The starting design was a 64-residue minibinder set against subunit B of a class III extradiol ring-cleavage dioxygenase from Eurotiales, possibly a single domain of that protein.

Target sequence: MGVMTRITHAAEVVRLENRLNVPIVQVSLYANEDADAHYRLGQILESLRDEGILIIGAGMAVRNTADYRATKATDQGMPYTVTFEKALTETITAKPAERQAKMDALLKRHDTRDVHPTFNHLLPTHIAAGAAGLDVGKKLWDLPEGGINWAQYRFGTV

Starting binder: MKRIIIFTSDEDKVTVDDDGIITIQLAPDASARLRVDDDGDVPIRMVSDDPDVPPLPITPVKPR

Structure prediction before any mutation:
Amino acid sequence: MGVMTRITHAAEVVRLENRLNVPIVQVSLYANEDADAHYRLGQILESLRDEGILIIGAGMAVRNTADYRATKATDQGMPYTVTFEKALTETITAKPAERQAKMDALLKRHDTRDVHPTFNHLLPTHIAAGAAGLDVGKKLWDLPEGGINWAQYRFGTV
Amino acid sequence: MKRIIIFTSDEDKVTVDDDGIITIQLAPDASARLRVDDDGDVPIRMVSDDPDVPPLPITPVKPR
Repeated sequence: MGVMTRITHAAEVVRLENRLNVPIVQVSLYANEDADAHYRLGQILESLRDEGILIIGAGMAVRNTADYRATKATDQGMPYTVTFEKALTETITAKPAERQAKMDALLKRHDTRDVHPTFNHLLPTHIAAGAAGLDVGKKLWDLPEGGINWAQYRFGTV
Repeated sequence: MKRIIIFTSDEDKVTVDDDGIITIQLAPDASARLRVDDDGDVPIRMVSDDPDVPPLPITPVKPR
């Protein structure tokens, strides 16, 4: 179930000093697993950044929930939670001219279906990378845990 | 900052509470809670009532 959520009520914002006072729009992905299509969607949206719009690709570097549940008690990440995240970091920190091809190559790795049995939690990252334009990405941190890696990335600076 | 667009799988739930905390549920037992400052410098912070809740991945692309 997708939910469109907005915070546009000015009276509520005035009552809360740290309350977010901007509209929020949730958008679903294309109904396919085409990496370049999602990257190009991001490219189409790049100019919205000139209008003061923050774009968030809400996905995961690694998401295998079956392995996560199976290994939760061991506090050990599956090896792919580290190796795939490293490949993703190398991709998002690459030169913009190389990034689209590297993003597509992620889906073609021999381990990709172990890492992402479905791609719907990887592909939001492709949209974000497409919207990044000439900005080089940065890894902020990561946390491998079973079949999940909680890595966080950012494009753009203030 | 004028607007936030969040790209998710259609199975994921995004909610915003009265304090402006955004919750993104990315798995049945995992969600991100985050706050976005509106002053143009966007430190995206995990916000948790439970110190054992791991931070969750997001990929912001900052406005220009």

The binder's first strand lay between two target strands, hydrogen bonding through its backbone to P23, V25 and V27 on one side and L54, I56 and A58 on the other. Its third strand approached the target's A58 to R63 loop, and its tail ran past the target's W150 and F155 to end near R49. All structures here were modeled, and every effect on binding is a prediction, not a measurement.

## Trial 1: P54->A

The binder's P54, in a loop, rested against the target's W150. Next to the starting design, the P54->A variant was predicted to bind equally well. Alanine kept the tryptophan contact, which suggested that the proline ring was dispensable. The starting design remained the current lead.

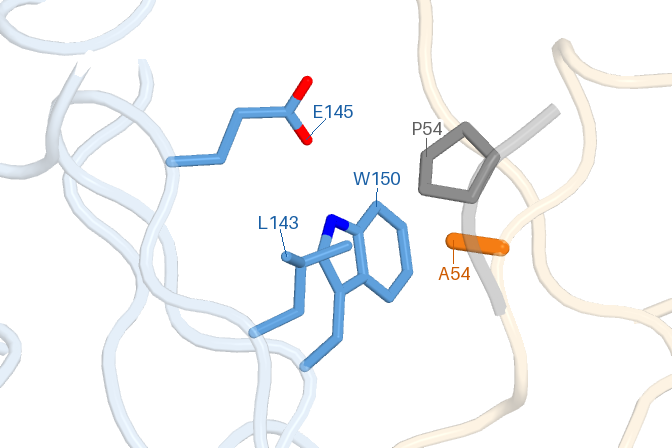
P54->A near the target's L143, E145 and W150, with the old side chain gray, the new one orange and target residues blue. The close-ups each come from a single predicted structure, whose polar contacts are dashed; a bond that most other predictions lack is treated as absent in the text.

## Trial 2: K2->Q

The binder's K2, just before the first strand, shared a backbone hydrogen bond with the target's G52. With K2->Q, the complex was expected to form about as readily. Glutamine also hydrogen bonded to the G52 backbone and touched the target's L54, while the binder's M1 lost L54. The exchange appeared even and was not kept.

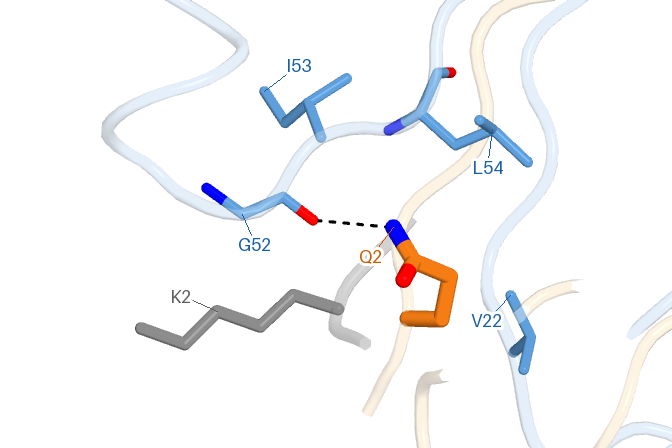
K2->Q near the target's G52, I53 and L54, with the old binder laid onto the new pose.

## Trial 3: A27->M

The binder's A27, on the third strand, only grazed the target's R63 and T65. The computed verdict on A27->M was favorable, and it became the current lead. Methionine reached the target's M60, R63, T65, Y68, I148 and W150. Its long, flexible, nonpolar side chain probably filled space between the target's loops and helix that alanine had left open.

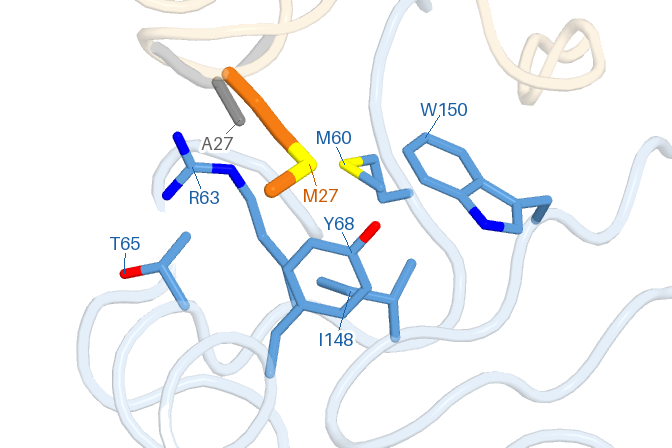
A27->M among the target's M60, R63, T65, Y68, I148 and W150.

## Trial 4: R3->A

The binder's R3, on the first strand, lay against the target's P23 and V25 and made a backbone hydrogen bond with L54. R3->A brought a predicted affinity gain and joined M27 in the current lead. Alanine kept the P23 contact and the backbone bond but lost V25. No new contact explained the gain, though a large charged side chain may have suited these nonpolar neighbors poorly.

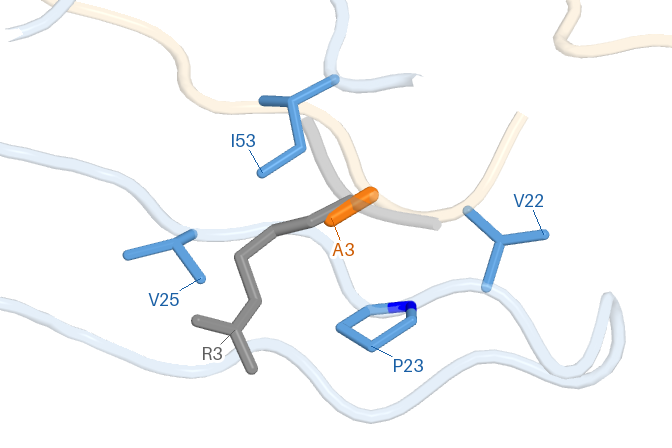
R3->A near the target's V22, P23, V25 and I53.

## Trial 5: V14->Q

The binder's V14, on the second strand, touched the target's Q26. Swapping in V14->Q gave a weaker binder in the model, and it was dropped. Glutamine still touched Q26, so the contacts did not account for the loss. Valine's greater preference for strands may have mattered.

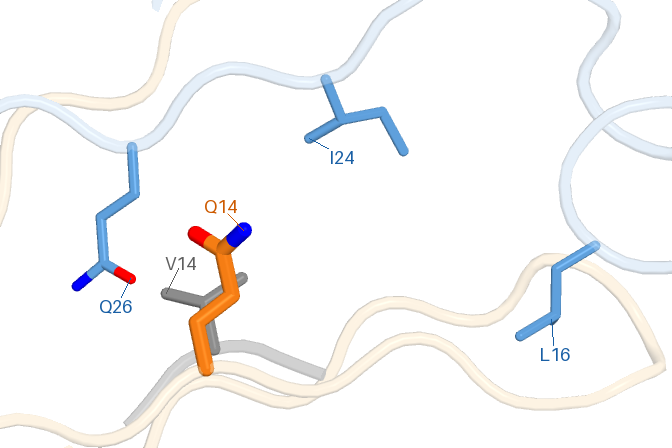
V14->Q near the target's L16, I24 and Q26.

## Trial 6: M27->A

In the current lead, the binder's M27 nestled against the target's M60, Y68, I148 and W150. Given M27->A, predicted binding dropped. Alanine again merely brushed the target's R63 and T65. This reversal supported the value of methionine's reach, now with A3 present, and M27 stayed.

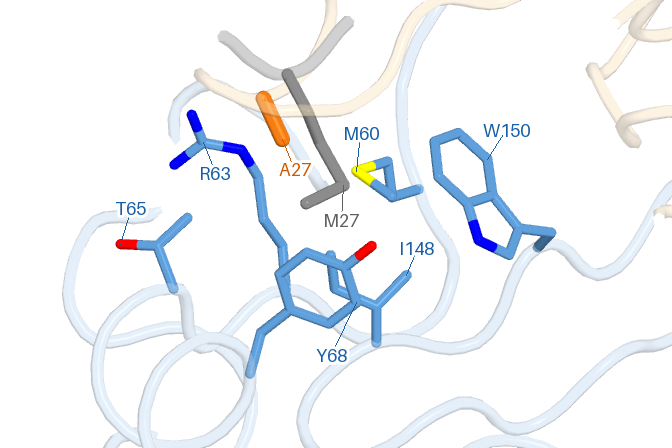
M27->A among the target's M60, Y68, I148 and W150.

## Trial 7: M27->S

This replacement addressed the same methionine, with its contacts to the target's M60, Y68, I148 and W150. Compared with the current lead, the M27->S variant was predicted to bind worse and was set aside. Serine scarcely reached the target's R63. Like alanine, it was probably too short, and its hydroxyl found no steady partner on the target.

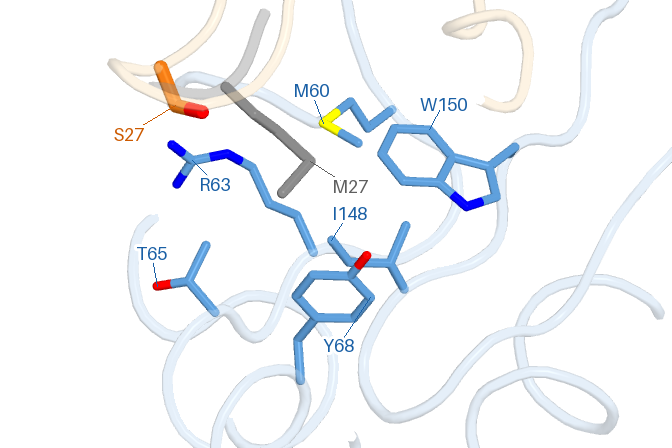
M27->S among the target's M60, R63, Y68 and W150.

## Trial 8: I6->D

The binder's I6, on the first strand, packed against the target's I24 and I56 and made backbone hydrogen bonds with V25 and V27. With I6->D, the complex was expected to form far less readily, and isoleucine was retained. Aspartate preserved the backbone bonds but lost both packing contacts. Placing a charge among nonpolar side chains likely cost more than strand pairing could offset.

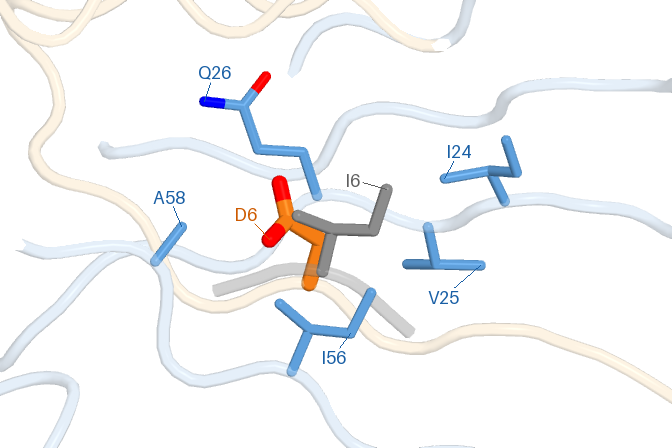
I6->D near the target's I24, V25, Q26, I56 and A58.

## Trial 9: I58->P

The binder's I58, in a loop of the tail, leaned on the target's I56 and A58. The computed verdict on I58->P was neutral, leaving the current lead unchanged. The pose shifted, proline only skimmed the target's W141, and the binder's T59 lost its backbone bond to the target's G57. This stretch seemed able to settle in more than one way.

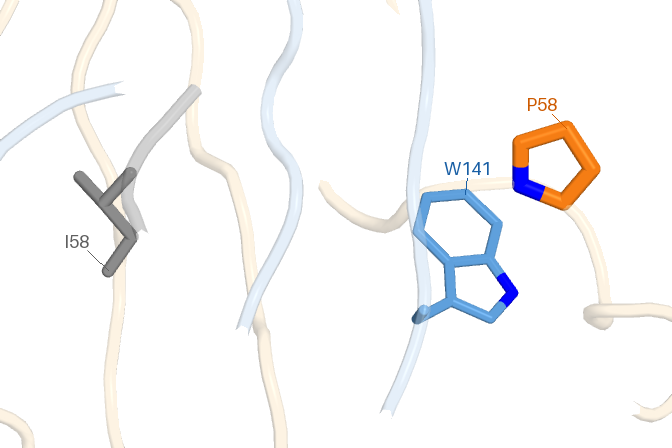
I58->P near the target's W141, with the old binder laid onto the new pose.

## Trial 10: V36->T

The binder's V36, in a loop, touched the target's L20. V36->T registered as a predicted affinity loss and was not carried forward. Threonine kept that contact, while the binder's L26 traded the target's A58 for G59. The cause was unclear, although a hydroxyl may have suited the neighboring leucine less than a methyl group did.

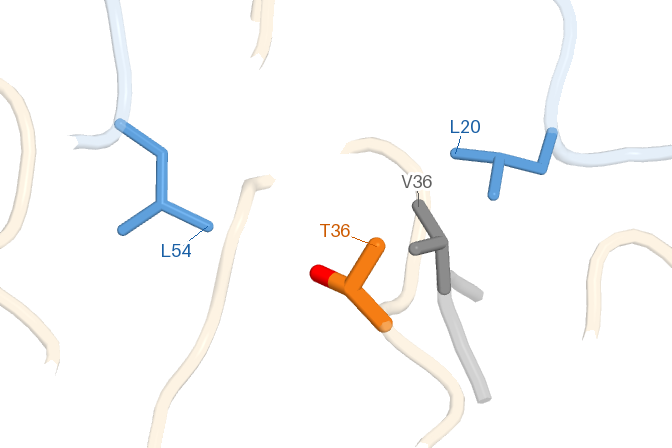
V36->T near the target's L20 and L54.

## Trial 11: E11->A + L26->A + R64->A

The binder's E11, in a loop, hydrogen bonded to the target's N120. Its L26, on the third strand, packed against the target's A58 and M60, and its terminal R64 formed salt bridges with the target's E46 and D50. Swapping in all three alanines left a weaker predicted binder, which was discarded. A11 and A64 had no lasting target contacts, and A26 lost A58 while keeping M60 and a backbone bond to the target's R63. Any of these losses could have contributed.

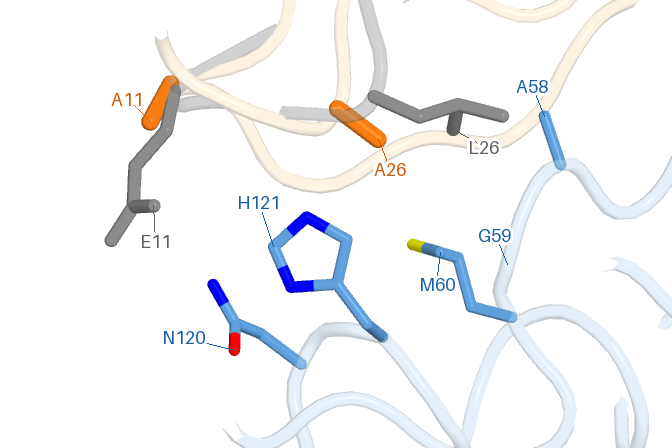
L26->A + E11->A near the target's A58, M60, N120 and H121.

## Trial 12: D19->P

The binder's D19, in a loop, made only glancing contact with the target's R19. Given D19->P, modeled binding fell, and aspartate stayed. Proline was just as distant from R19, so direct contacts explained little. Its ring may have constrained the loop unfavorably, or the negative charge may have helped at a distance.

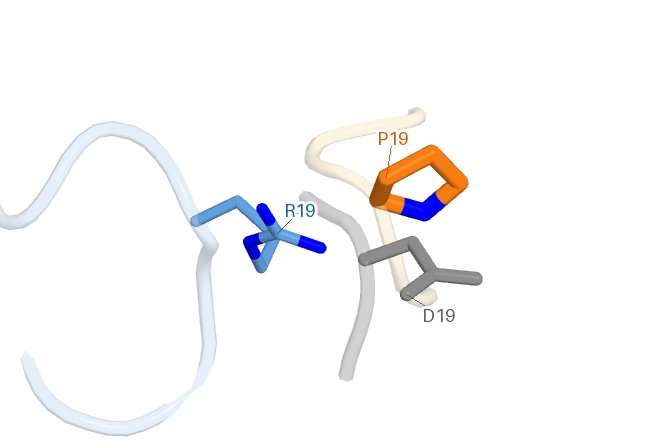
D19->P near the target's R19.

## Trial 13: I6->V + L26->M + P60->A

The binder's I6 packed against the target's I24 and I56, its L26 against A58 and M60, and its P60, on the sixth strand, against R154. Next to the current lead, this variant was predicted to bind worse, and none of it was kept. V6 lost the target's I24, M26 added G59 and H121, and A60 lost R154 but gained a backbone bond to Y153. The lost packing may have outweighed the additions, but the three effects could not be separated.

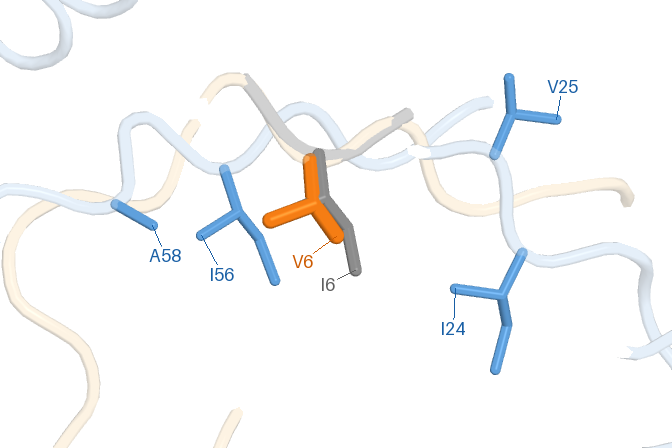
I6->V near the target's I24, V25, I56 and A58.

## Trial 14: F7->I + P60->K + K62->R

The binder's F7, on the first strand, contacted the target's V27, L45, I55 and I127. In the tail, P60 touched the target's R154, and K62 touched R154 and G156, with backbone bonds to R49 and F155. With these replacements, the complex was expected to form more readily, and all three entered the current lead.

The pose shifted. I7 packed against the target's I55, P124 and I127 and kept the backbone bonds to I56 and A58. K60 barely reached the target's R154, R62 lay against V158, and the binder's K2 gained a salt bridge with the target's E51. A smaller, branched residue at position 7 may have let the strand seat differently, but no single replacement could be credited.

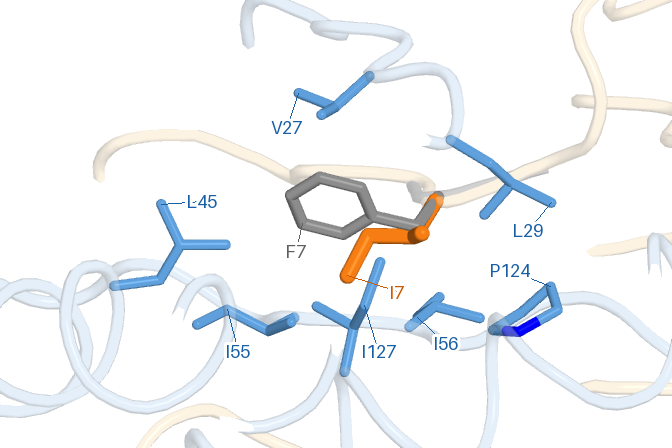
F7->I among the target's V27, L45, I55, P124 and I127.

## Trial 15: L26->D

The binder's L26 now covered the target's A58, G59 and M60, with backbone hydrogen bonds to R63 and H121. The computed verdict on L26->D was strongly detrimental, so leucine stayed. In a shifted pose, aspartate formed a salt bridge with the target's R63 and a hydrogen bond with H121 but left A58 and G59. The neighboring M27 also lost the target's M60 and R63. The new polar contacts apparently could not make up for the lost packing.

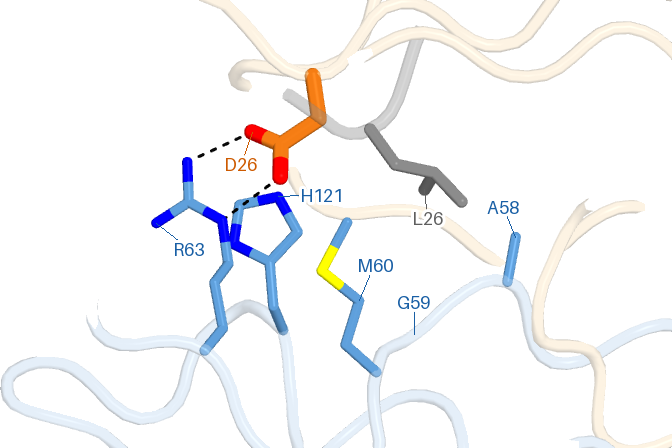
L26->D near the target's A58, G59, M60, R63 and H121.

## Trial 16: A30->E

The binder's A30, on the fourth strand, sat against the target's W150. A30->E carried a large predicted affinity loss and was rejected. Glutamate hydrogen bonded to the target's Y68 instead, the pose moved, and the binder's L26 lost the target's A58 and H121. A longer, charged side chain probably could not fit where alanine had met the tryptophan.

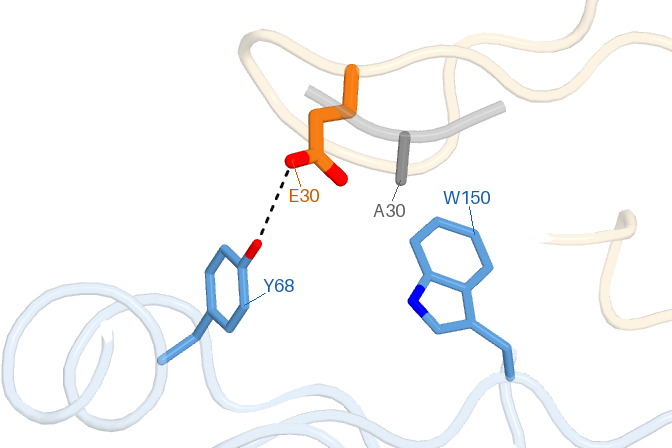
A30->E near the target's Y68 and W150.

## Trial 17: D12->S

The binder's D12, in a loop, touched and hydrogen bonded to the target's H121, while its backbone bonded to Q26. Swapping in D12->S left predicted binding much like that of the current lead, which stood. Serine kept only the Q26 bond, but the binder's E11 picked up a hydrogen bond to H121, perhaps compensating.

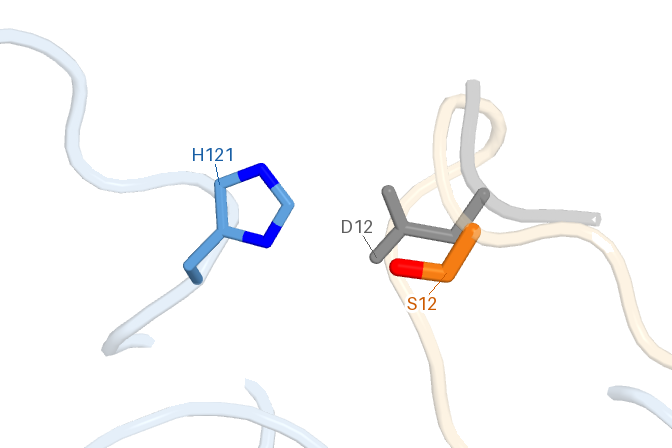
D12->S near the target's H121.

## Trial 18: L26->D + D38->T + L56->F

The binder's L26 lay over the target's A58 to M60. Of the two loop residues, D38 had no steady target contact, and L56 packed against the target's W141 and W150. Given these replacements, predicted binding dropped sharply, and they were discarded. The pose shifted, and D26 held only a backbone bond to the target's R63. T38 reached the target's L20, while F56 just grazed W141. L26->D had been very costly alone and could have accounted for the result, leaving the other two effects uncertain.

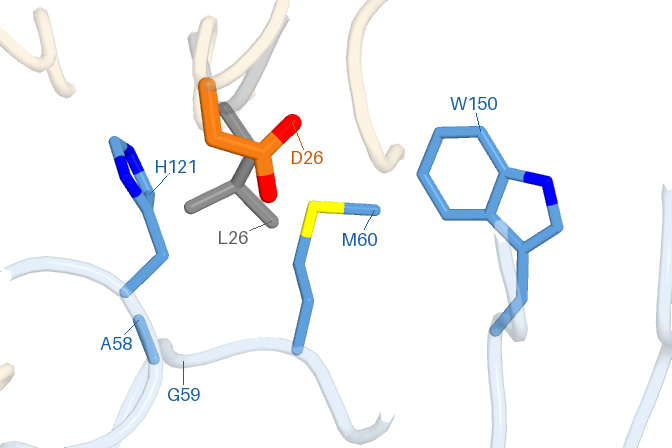
L26->D near the target's A58, G59, M60, H121 and W150.

## Trial 19: D12->N + L26->V + R64->A

The binder's D12 engaged the target's Q26 and H121, its L26 covered A58 to M60, and its R64 formed a salt bridge with D50. Against the current lead, this variant was predicted to bind far worse and was not kept. The pose moved, N12 lost its hydrogen bonds to the target, and A64 had no steady contact. V26 touched the target's M60 and W150 but left A58 and G59. That loss echoed L26->D, though the cost could not be assigned to one replacement.

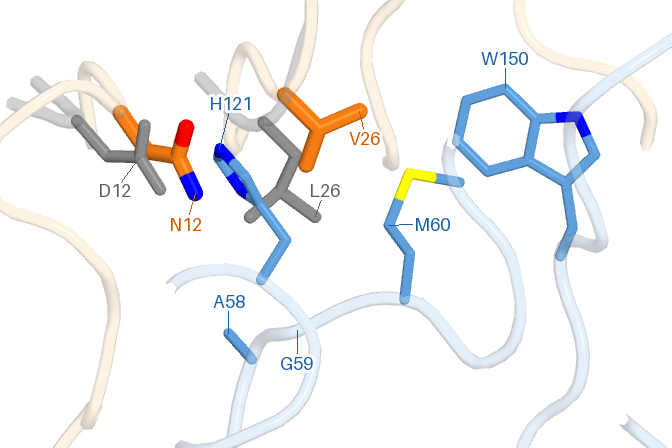
L26->V + D12->N near the target's A58, G59, M60, H121 and W150.

## The final design

The best design overall came from trial 14 and carried R3->A + F7->I + A27->M + P60->K + K62->R. It was predicted to bind far better than the starting design, and its interface was modeled with confidence.

Final binder: MKAIIIITSDEDKVTVDDDGIITIQLMPDASARLRVDDDGDVPIRMVSDDPDVPPLPITKVRPR

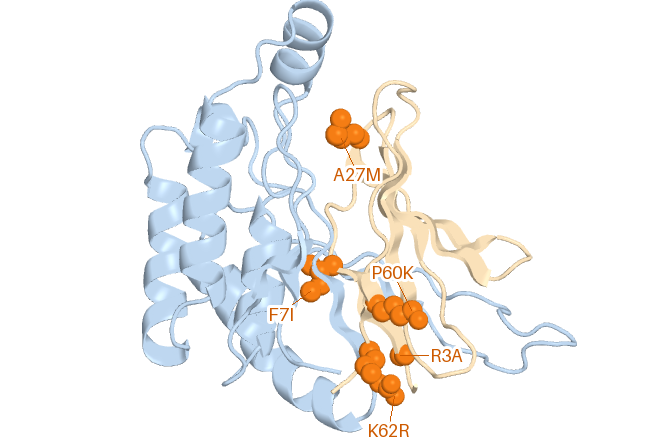
The whole final complex, with the target pale blue, the binder pale orange and the side chains that differ from the start as orange spheres.

## What this target wanted

The predictions favored a nonpolar strand at binder positions 3 to 7, paired through its backbone with the target's P23 to V27 and L54 to A58. Alanine was preferred to arginine at position 3, and isoleucine at position 6 covered the target's I24. Isoleucine at position 7 fitted against the target's I55, P124 and I127, though it was tested only alongside the two tail replacements.

At a second patch, the predictions favored leucine at binder position 26 over the target's A58 to M60, a long nonpolar methionine at 27 reaching the target's M60, Y68 and I148, and a small alanine at 30 against the target's W150. Binder positions 2, 12, 54 and 58 each tolerated the single replacement tried alone there.

The largest predicted penalties for single replacements came from acidic side chains at binder positions 6, 26 and 30, even when they gained a salt bridge or hydrogen bond. The predictions also argued against short side chains at 27, glutamine at 14, threonine at 36 and proline at 19.